The binder covers a largely helical surface of a bacterial MafI family immunity protein, where glycine, alanine and larger hydrophobic side chains lie among polar and charged ones.

Target sequence: MMNDYQKIENALGSLLAVLADSFTESEFNEVKEFIDAGEYGIALETLIDIIEDESKSISKEALLLAKKAGECMDMDSNTIEKRVSRYVKKTG

Starting nanobody (VHH) sequence: EVQLVESGGGVVQPGRSLRLSCAASGFKFIYYLMHWVRQAPGKGLEWIGNINPVGNTVYNPSLKSLVTISRDDSTNTLYLQMNSLRAEDTAIYYCARLPNIDGSDLDRDDPSGYWGKGTLVTVSS

Predicted starting complex, target first:
Amino acid sequence: MMNDYQKIENALGSLLAVLADSFTESEFNEVKEFIDAGEYGIALETLIDIIEDESKSISKEALLLAKKAGECMDMDSNTIEKRVSRYVKKTG
Amino acid sequence: EVQLVESGGGVVQPGRSLRLSCAASGFKFIYYLMHWVRQAPGKGLEWIGNINPVGNTVYNPSLKSLVTISRDDSTNTLYLQMNSLRAEDTAIYYCARLPNIDGSDLDRDDPSGYWGKGTLVTVSS
Repeated sequence: MMNDYQKIENALGSLLAVLADSFTESEFNEVKEFIDAGEYGIALETLIDIIEDESKSISKEALLLAKKAGECMDMDSNTIEKRVSRYVKKTG
Repeated sequence: EVQLVESGGGVVQPGRSLRLSCAASGFKFIYYLMHWVRQAPGKGLEWIGNINPVGNTVYNPSLKSLVTISRDDSTNTLYLQMNSLRAEDTAIYYCARLPNIDGSDLDRDDPSGYWGKGTLVTVSS
């Protein structure tokens, strides 16, 4: 069974992985460094700030993972949805 | 170009252990979630598990006690450790870089995915 830190790292790591094609190396490494340091709230906040500031085009899966990561940290999923949903690219 | 090359397959007796390797090149390995998938003779693809860029793993629940996935980002190598091998573990084992975060929607023909050629593991007395 995954402990609480493992659940958070799994969600954040998966989120970062699905954003690998949208993020620059510098952006990716900045977020990853916060995750490695155990600064999970800062990592998610930084990741969302990057999406907003750079108007990244992201997948539906990235949105779901961002909500899941926030959920693992007892954050409000609706707030995350509101910030991020408009950057989700349309399918097909 | 993205390349994934599996190795370590062969014939092994039931009950034994085997470690497979996957050498990755042509992309920034450290940024990607990596998967192991297998295909037994005459069967469909079966997802084994994955590992994300921060080292967390997710496994197919039916295989979870028998396998361990790890990665070495300094050598761009993905590993699959298999223990207590059984005849039904006979399969071609593939490493893959897929957009999927779990074992859903596996499709070797999807151009968004990158697959190795596979390495054959035969578990036989």

Numbering is sequential along each chain and follows no antibody scheme. All structures and outcomes reflect a computed view of the interface, not a laboratory measurement. Each candidate is made from the running best, initially the starting design, and compared with it.

## Candidate 1: Y32->F

With Y32->F in CDR1, predicted binding suffers. The tyrosine rests against target A20 and hydrogen-bonds to target D21. Phenylalanine lacks the hydroxyl, which may explain the decline, although the variant cannot be placed reliably on the target.

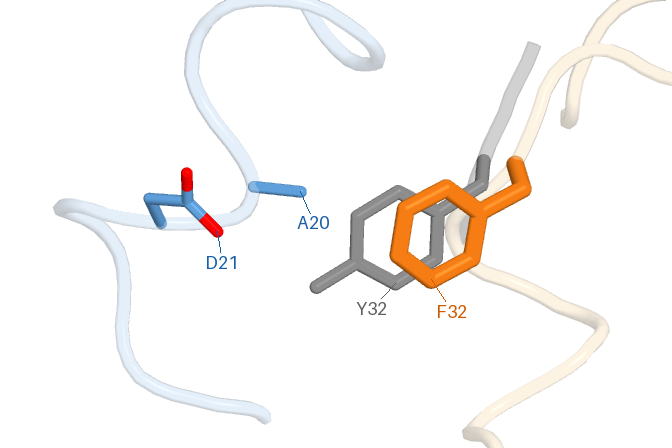
Y32->F is shown with target A20 and D21, the old side chain in gray, the new one in orange and target residues in blue. These views use one predicted model apiece and draw its polar contacts as dashes; some don't hold up in repeat predictions, and the text doesn't count them.

## Candidate 2: Y31->F + N56->S

Overall, Y31->F + N56->S pushes predicted binding sharply upward. In CDR1, F31 gives up the tyrosine's hydrogen bond to target E25, stays against target E25 and F28, and adds A20. In CDR2, S56 keeps contact with target N10 but leaves E9. Binder K28 also gains a salt bridge to target E25. The comparison does not separate the two edits, and both are carried forward.

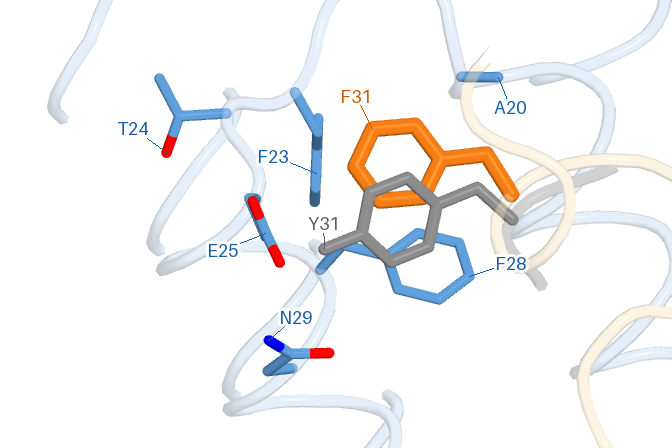
Y31->F is shown with target A20, F23, T24, E25, F28 and N29.

## Candidate 3: N52->D

Between N52->D and the running best, the predicted advantage goes to the running best. Either side chain at this CDR2 position lies against target G13, so the contacts do not explain the difference. A negative charge may be unwelcome near target E9.

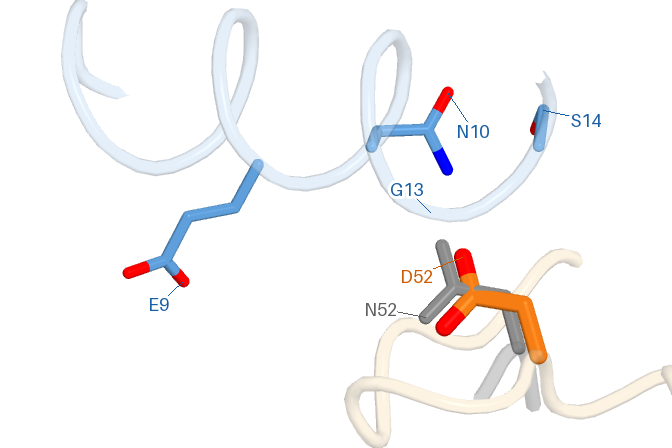
N52->D is shown with target E9, N10, G13 and S14.

## Candidate 4: K28->H

With K28->H in CDR1, predicted binding is essentially unaffected. Lysine forms a salt bridge with target E25, whereas histidine only grazes it, suggesting that this charge pair contributes little here. The running best keeps K28.

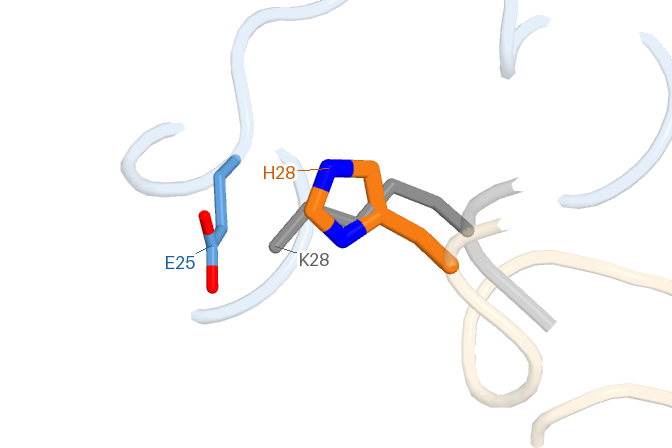
K28->H is shown with target E25.

## Candidate 5: S56->L

In effect, S56->L drives predicted binding steeply downward. Leucine touches target E9 as well as the serine's partner N10, while binder I101 loses contact with target L65. A bulky hydrocarbon probably suits this polar patch poorly.

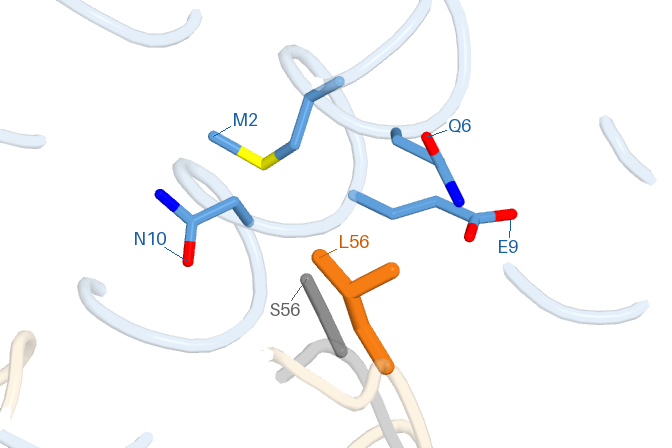
S56->L is shown with target M2, Q6, E9 and N10.

## Candidate 6: I101->F

Set against the running best, I101->F is at a disadvantage in modelled binding. The CDR3 isoleucine meets target S14 and L65, whereas phenylalanine meets target A17 and V18. The ring may fit poorly in the space that the branched side chain occupies.

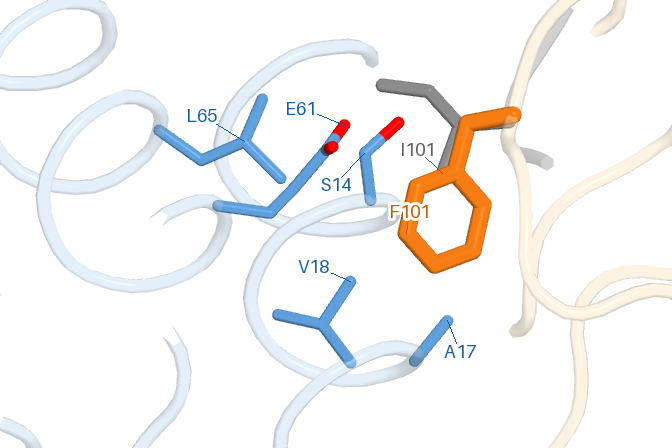
I101->F is shown with target S14, A17, V18, E61 and L65.

## Candidate 7: P53->L

In the case of P53->L, expected binding suffers greatly. The CDR2 proline sits against target A17 and F28, and the leucine variant has no dependable bound arrangement. There may be too little room for a longer side chain.

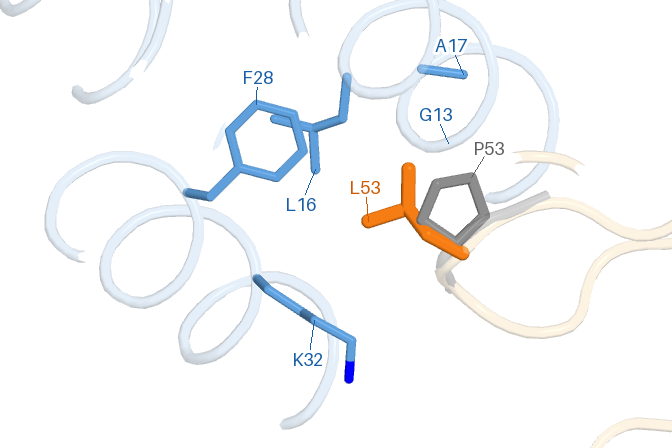
P53->L is shown with target G13, L16, A17, F28 and K32.

## Candidate 8: K28->H + P53->V

As a pair, K28->H + P53->V sends predicted binding far downward. The edits replace the lysine paired with target E25 and the proline touching target A17 and F28, and the new contacts are uncertain. Because K28->H alone is about neutral, the branched valine is the likelier cause, although a joint effect remains possible.

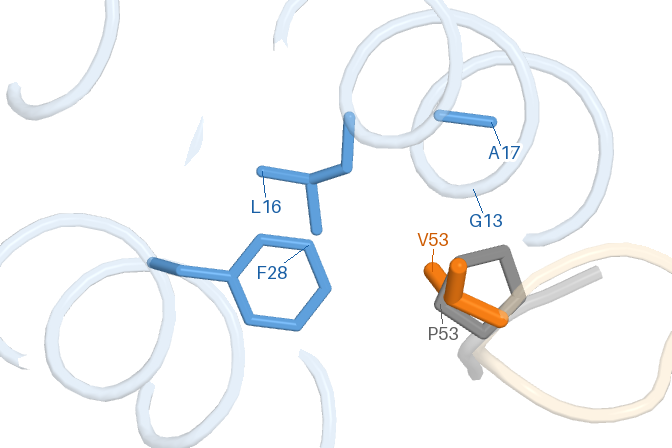
P53->V is shown with target G13, L16, A17 and F28.

## Candidate 9: V54->F

Between V54->F and the running best, the predicted advantage goes to the variant. In CDR2, phenylalanine retains the valine's contacts with target E9, G13 and I35 and extends to L16 and K32. The absence of a side chain at target G13 plausibly leaves room for the ring to cover more nonpolar surface.

Other contacts also change. Binder K28 trades its salt bridge for hydrogen bonds to the backbone of target A20 and F23, and binder I30 meets target E25. Binder N52 and P53 lose target G13 and A17, respectively. F54 is carried forward.

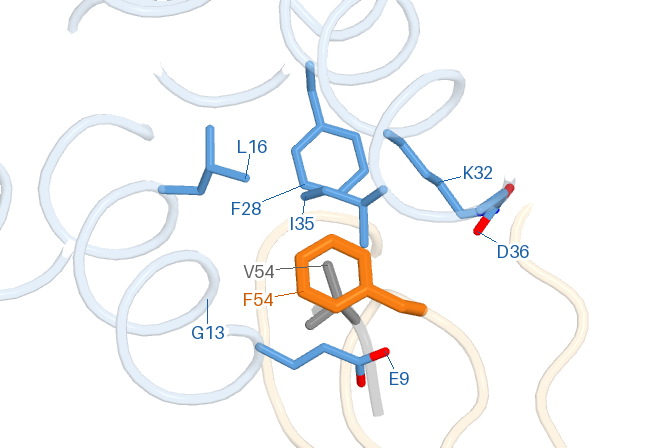
V54->F is shown with target E9, G13, L16, F28, K32, I35 and D36.

## Candidate 10: P53->S

With P53->S, predicted binding improves. Proline and serine each touch target F28, so the contacts offer no explanation. Serine is small and frees the backbone from the proline ring, which may help CDR2 settle around binder F54. S53 joins the running best.

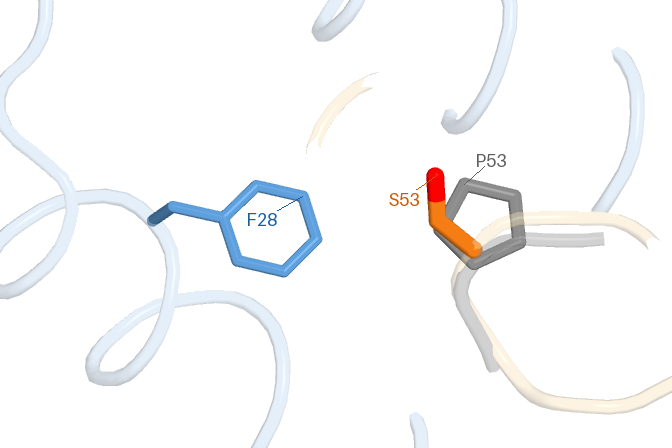
P53->S is shown with target F28.

## Candidate 11: S56->N

In effect, S56->N pushes modelled binding sharply downward. In the running best, S56 now hydrogen-bonds to target E9. Asparagine does so too, but binder N52 loses its own hydrogen bond to that glutamate. The longer side chain may disturb their shared hold on the carboxylate.

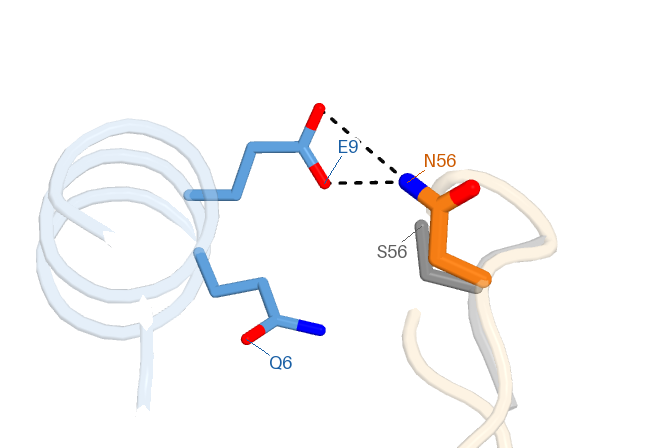
S56->N is shown with target Q6 and E9.

## Candidate 12: K28->T

Set against the running best, K28->T is at a large predicted disadvantage. Lysine hydrogen-bonds to the backbone of target A20 and F23, and no trustworthy complex emerges with threonine, which is probably too short to reach. The earlier tolerance of histidine applies to a design without these backbone bonds.

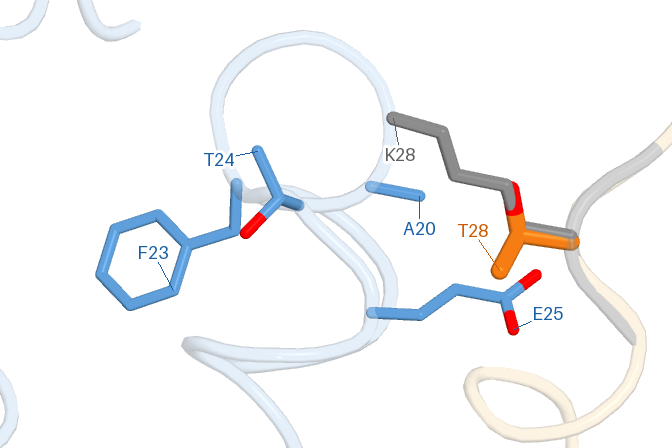
K28->T, laid onto the earlier design's pose, is shown with target A20, F23, T24 and E25.

## Candidate 13: F31->Y

In the case of F31->Y, predicted binding suffers severely. Phenylalanine nestles among target L16, A20, F23, T24, E25 and F28, whereas tyrosine touches target A17, A20 and F28 in a shifted pose. Binder K28 loses its backbone bonds, and binder I30 leaves target E25. New contacts from binder L33 and N52 to target N10, and from binder F54 to target D36, do not compensate. The added hydroxyl appears hard to accommodate in this enclosed site.

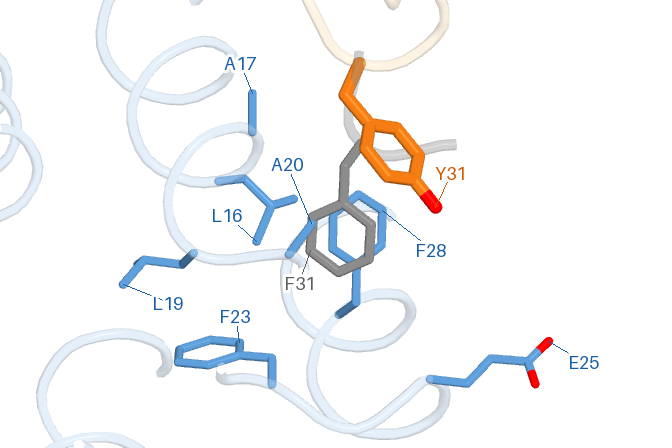
F31->Y is shown with target L16, A17, L19, A20, F23, E25 and F28.

## Candidate 14: S56->V

Overall, S56->V moves expected binding far downward. Valine cannot reproduce the serine's side-chain hydrogen bond to target E9, and the variant's placement is unresolved. Together with leucine and asparagine, it suggests that this position needs to be both small and polar.

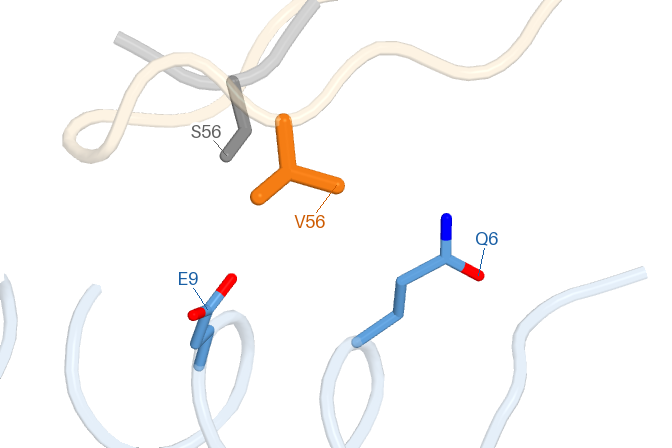
S56->V is shown with target Q6 and E9.

## Candidate 15: F31->R

Between F31->R and the running best, the prediction strongly favors the running best. The ring's broad contact with the target, from L16 to F28, gives way to an uncertain binding geometry. A flexible, charged side chain is probably a poor substitute in this largely nonpolar site, even with target E25 nearby.

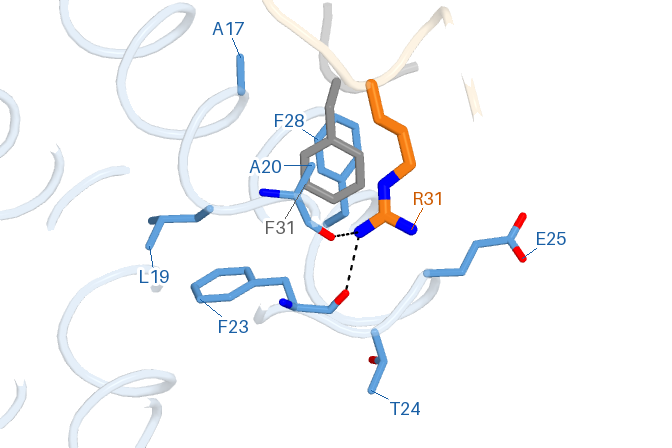
F31->R is shown with target A17, L19, A20, F23, T24, E25 and F28.

## Candidate 16: D105->P

With D105->P in CDR3, predicted binding suffers. Neither residue contacts the target consistently, but binder F54 loses target F28. The effect is presumably indirect, perhaps through a change in loop shape.

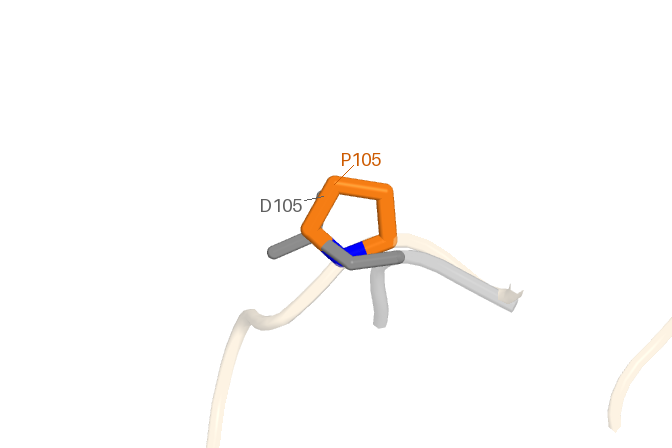
D105->P is shown with no target residue close enough to be drawn.

## Candidate 17: I30->R + S53->P

As a pair, I30->R + S53->P pushes predicted binding steeply downward. In CDR1, isoleucine lies against target E25 and F28. Arginine keeps the F28 contact, forms a salt bridge with E25 and hydrogen-bonds to target N29, but brings its positive charge near target K32. Proline adds target G13 to the serine's contact with F28.

Binder N52 gains a hydrogen bond to target N10, while binder F31 and F54 lose target T24 and F28, respectively. Charge repulsion and reversal of the favorable P53->S edit may both contribute, but their shares cannot be separated.

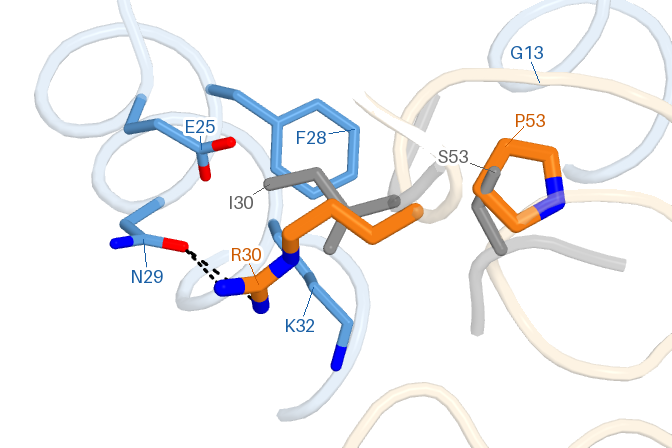
I30->R + S53->P is shown with target G13, E25, F28, N29 and K32.

## Overall best design

Candidate 10 ranks highest. It carries Y31->F + P53->S + V54->F + N56->S, has a confidently modelled interface and is predicted to bind far better than the starting design.

Final sequence: EVQLVESGGGVVQPGRSLRLSCAASGFKFIFYLMHWVRQAPGKGLEWIGNINSFGSTVYNPSLKSLVTISRDDSTNTLYLQMNSLRAEDTAIYYCARLPNIDGSDLDRDDPSGYWGKGTLVTVSS

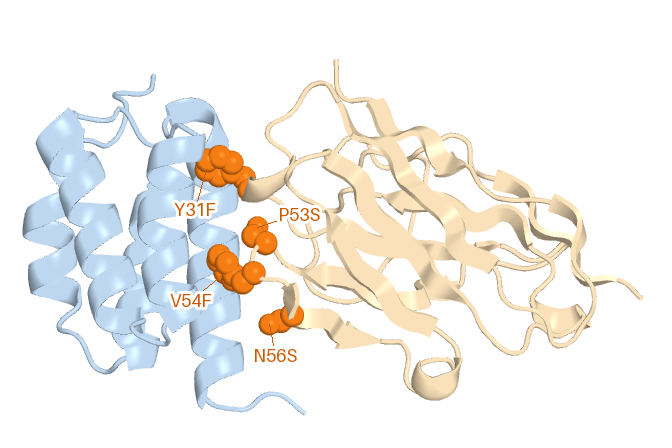
The whole final complex is shown with the target in pale blue, the binder in pale orange and the side chains that differ from the start as orange spheres.

## What the target favors

The predictions favor an interface built on two binder phenylalanines. F31 occupies the patch around target L16, A20, F23 and F28, and F54 covers target G13 while reaching L16, F28, K32 and I35. Binder I30 and Y32 extend the packing. The polar contacts come from a long lysine at binder position 28, which reaches the backbone of target A20 and F23, and from binder N52 and a small S56, which share target E9. Binder position 53 does best with serine among the residues tried.

On the binder, the predictions disfavor a hydroxyl or positive charge at 31, phenylalanine at 32, threonine at 28, a negative charge at 52, and side chains bulkier than serine at 53 or 56. In CDR3, which makes no steady contact in the final model, they also argue against phenylalanine at 101 and proline at 105.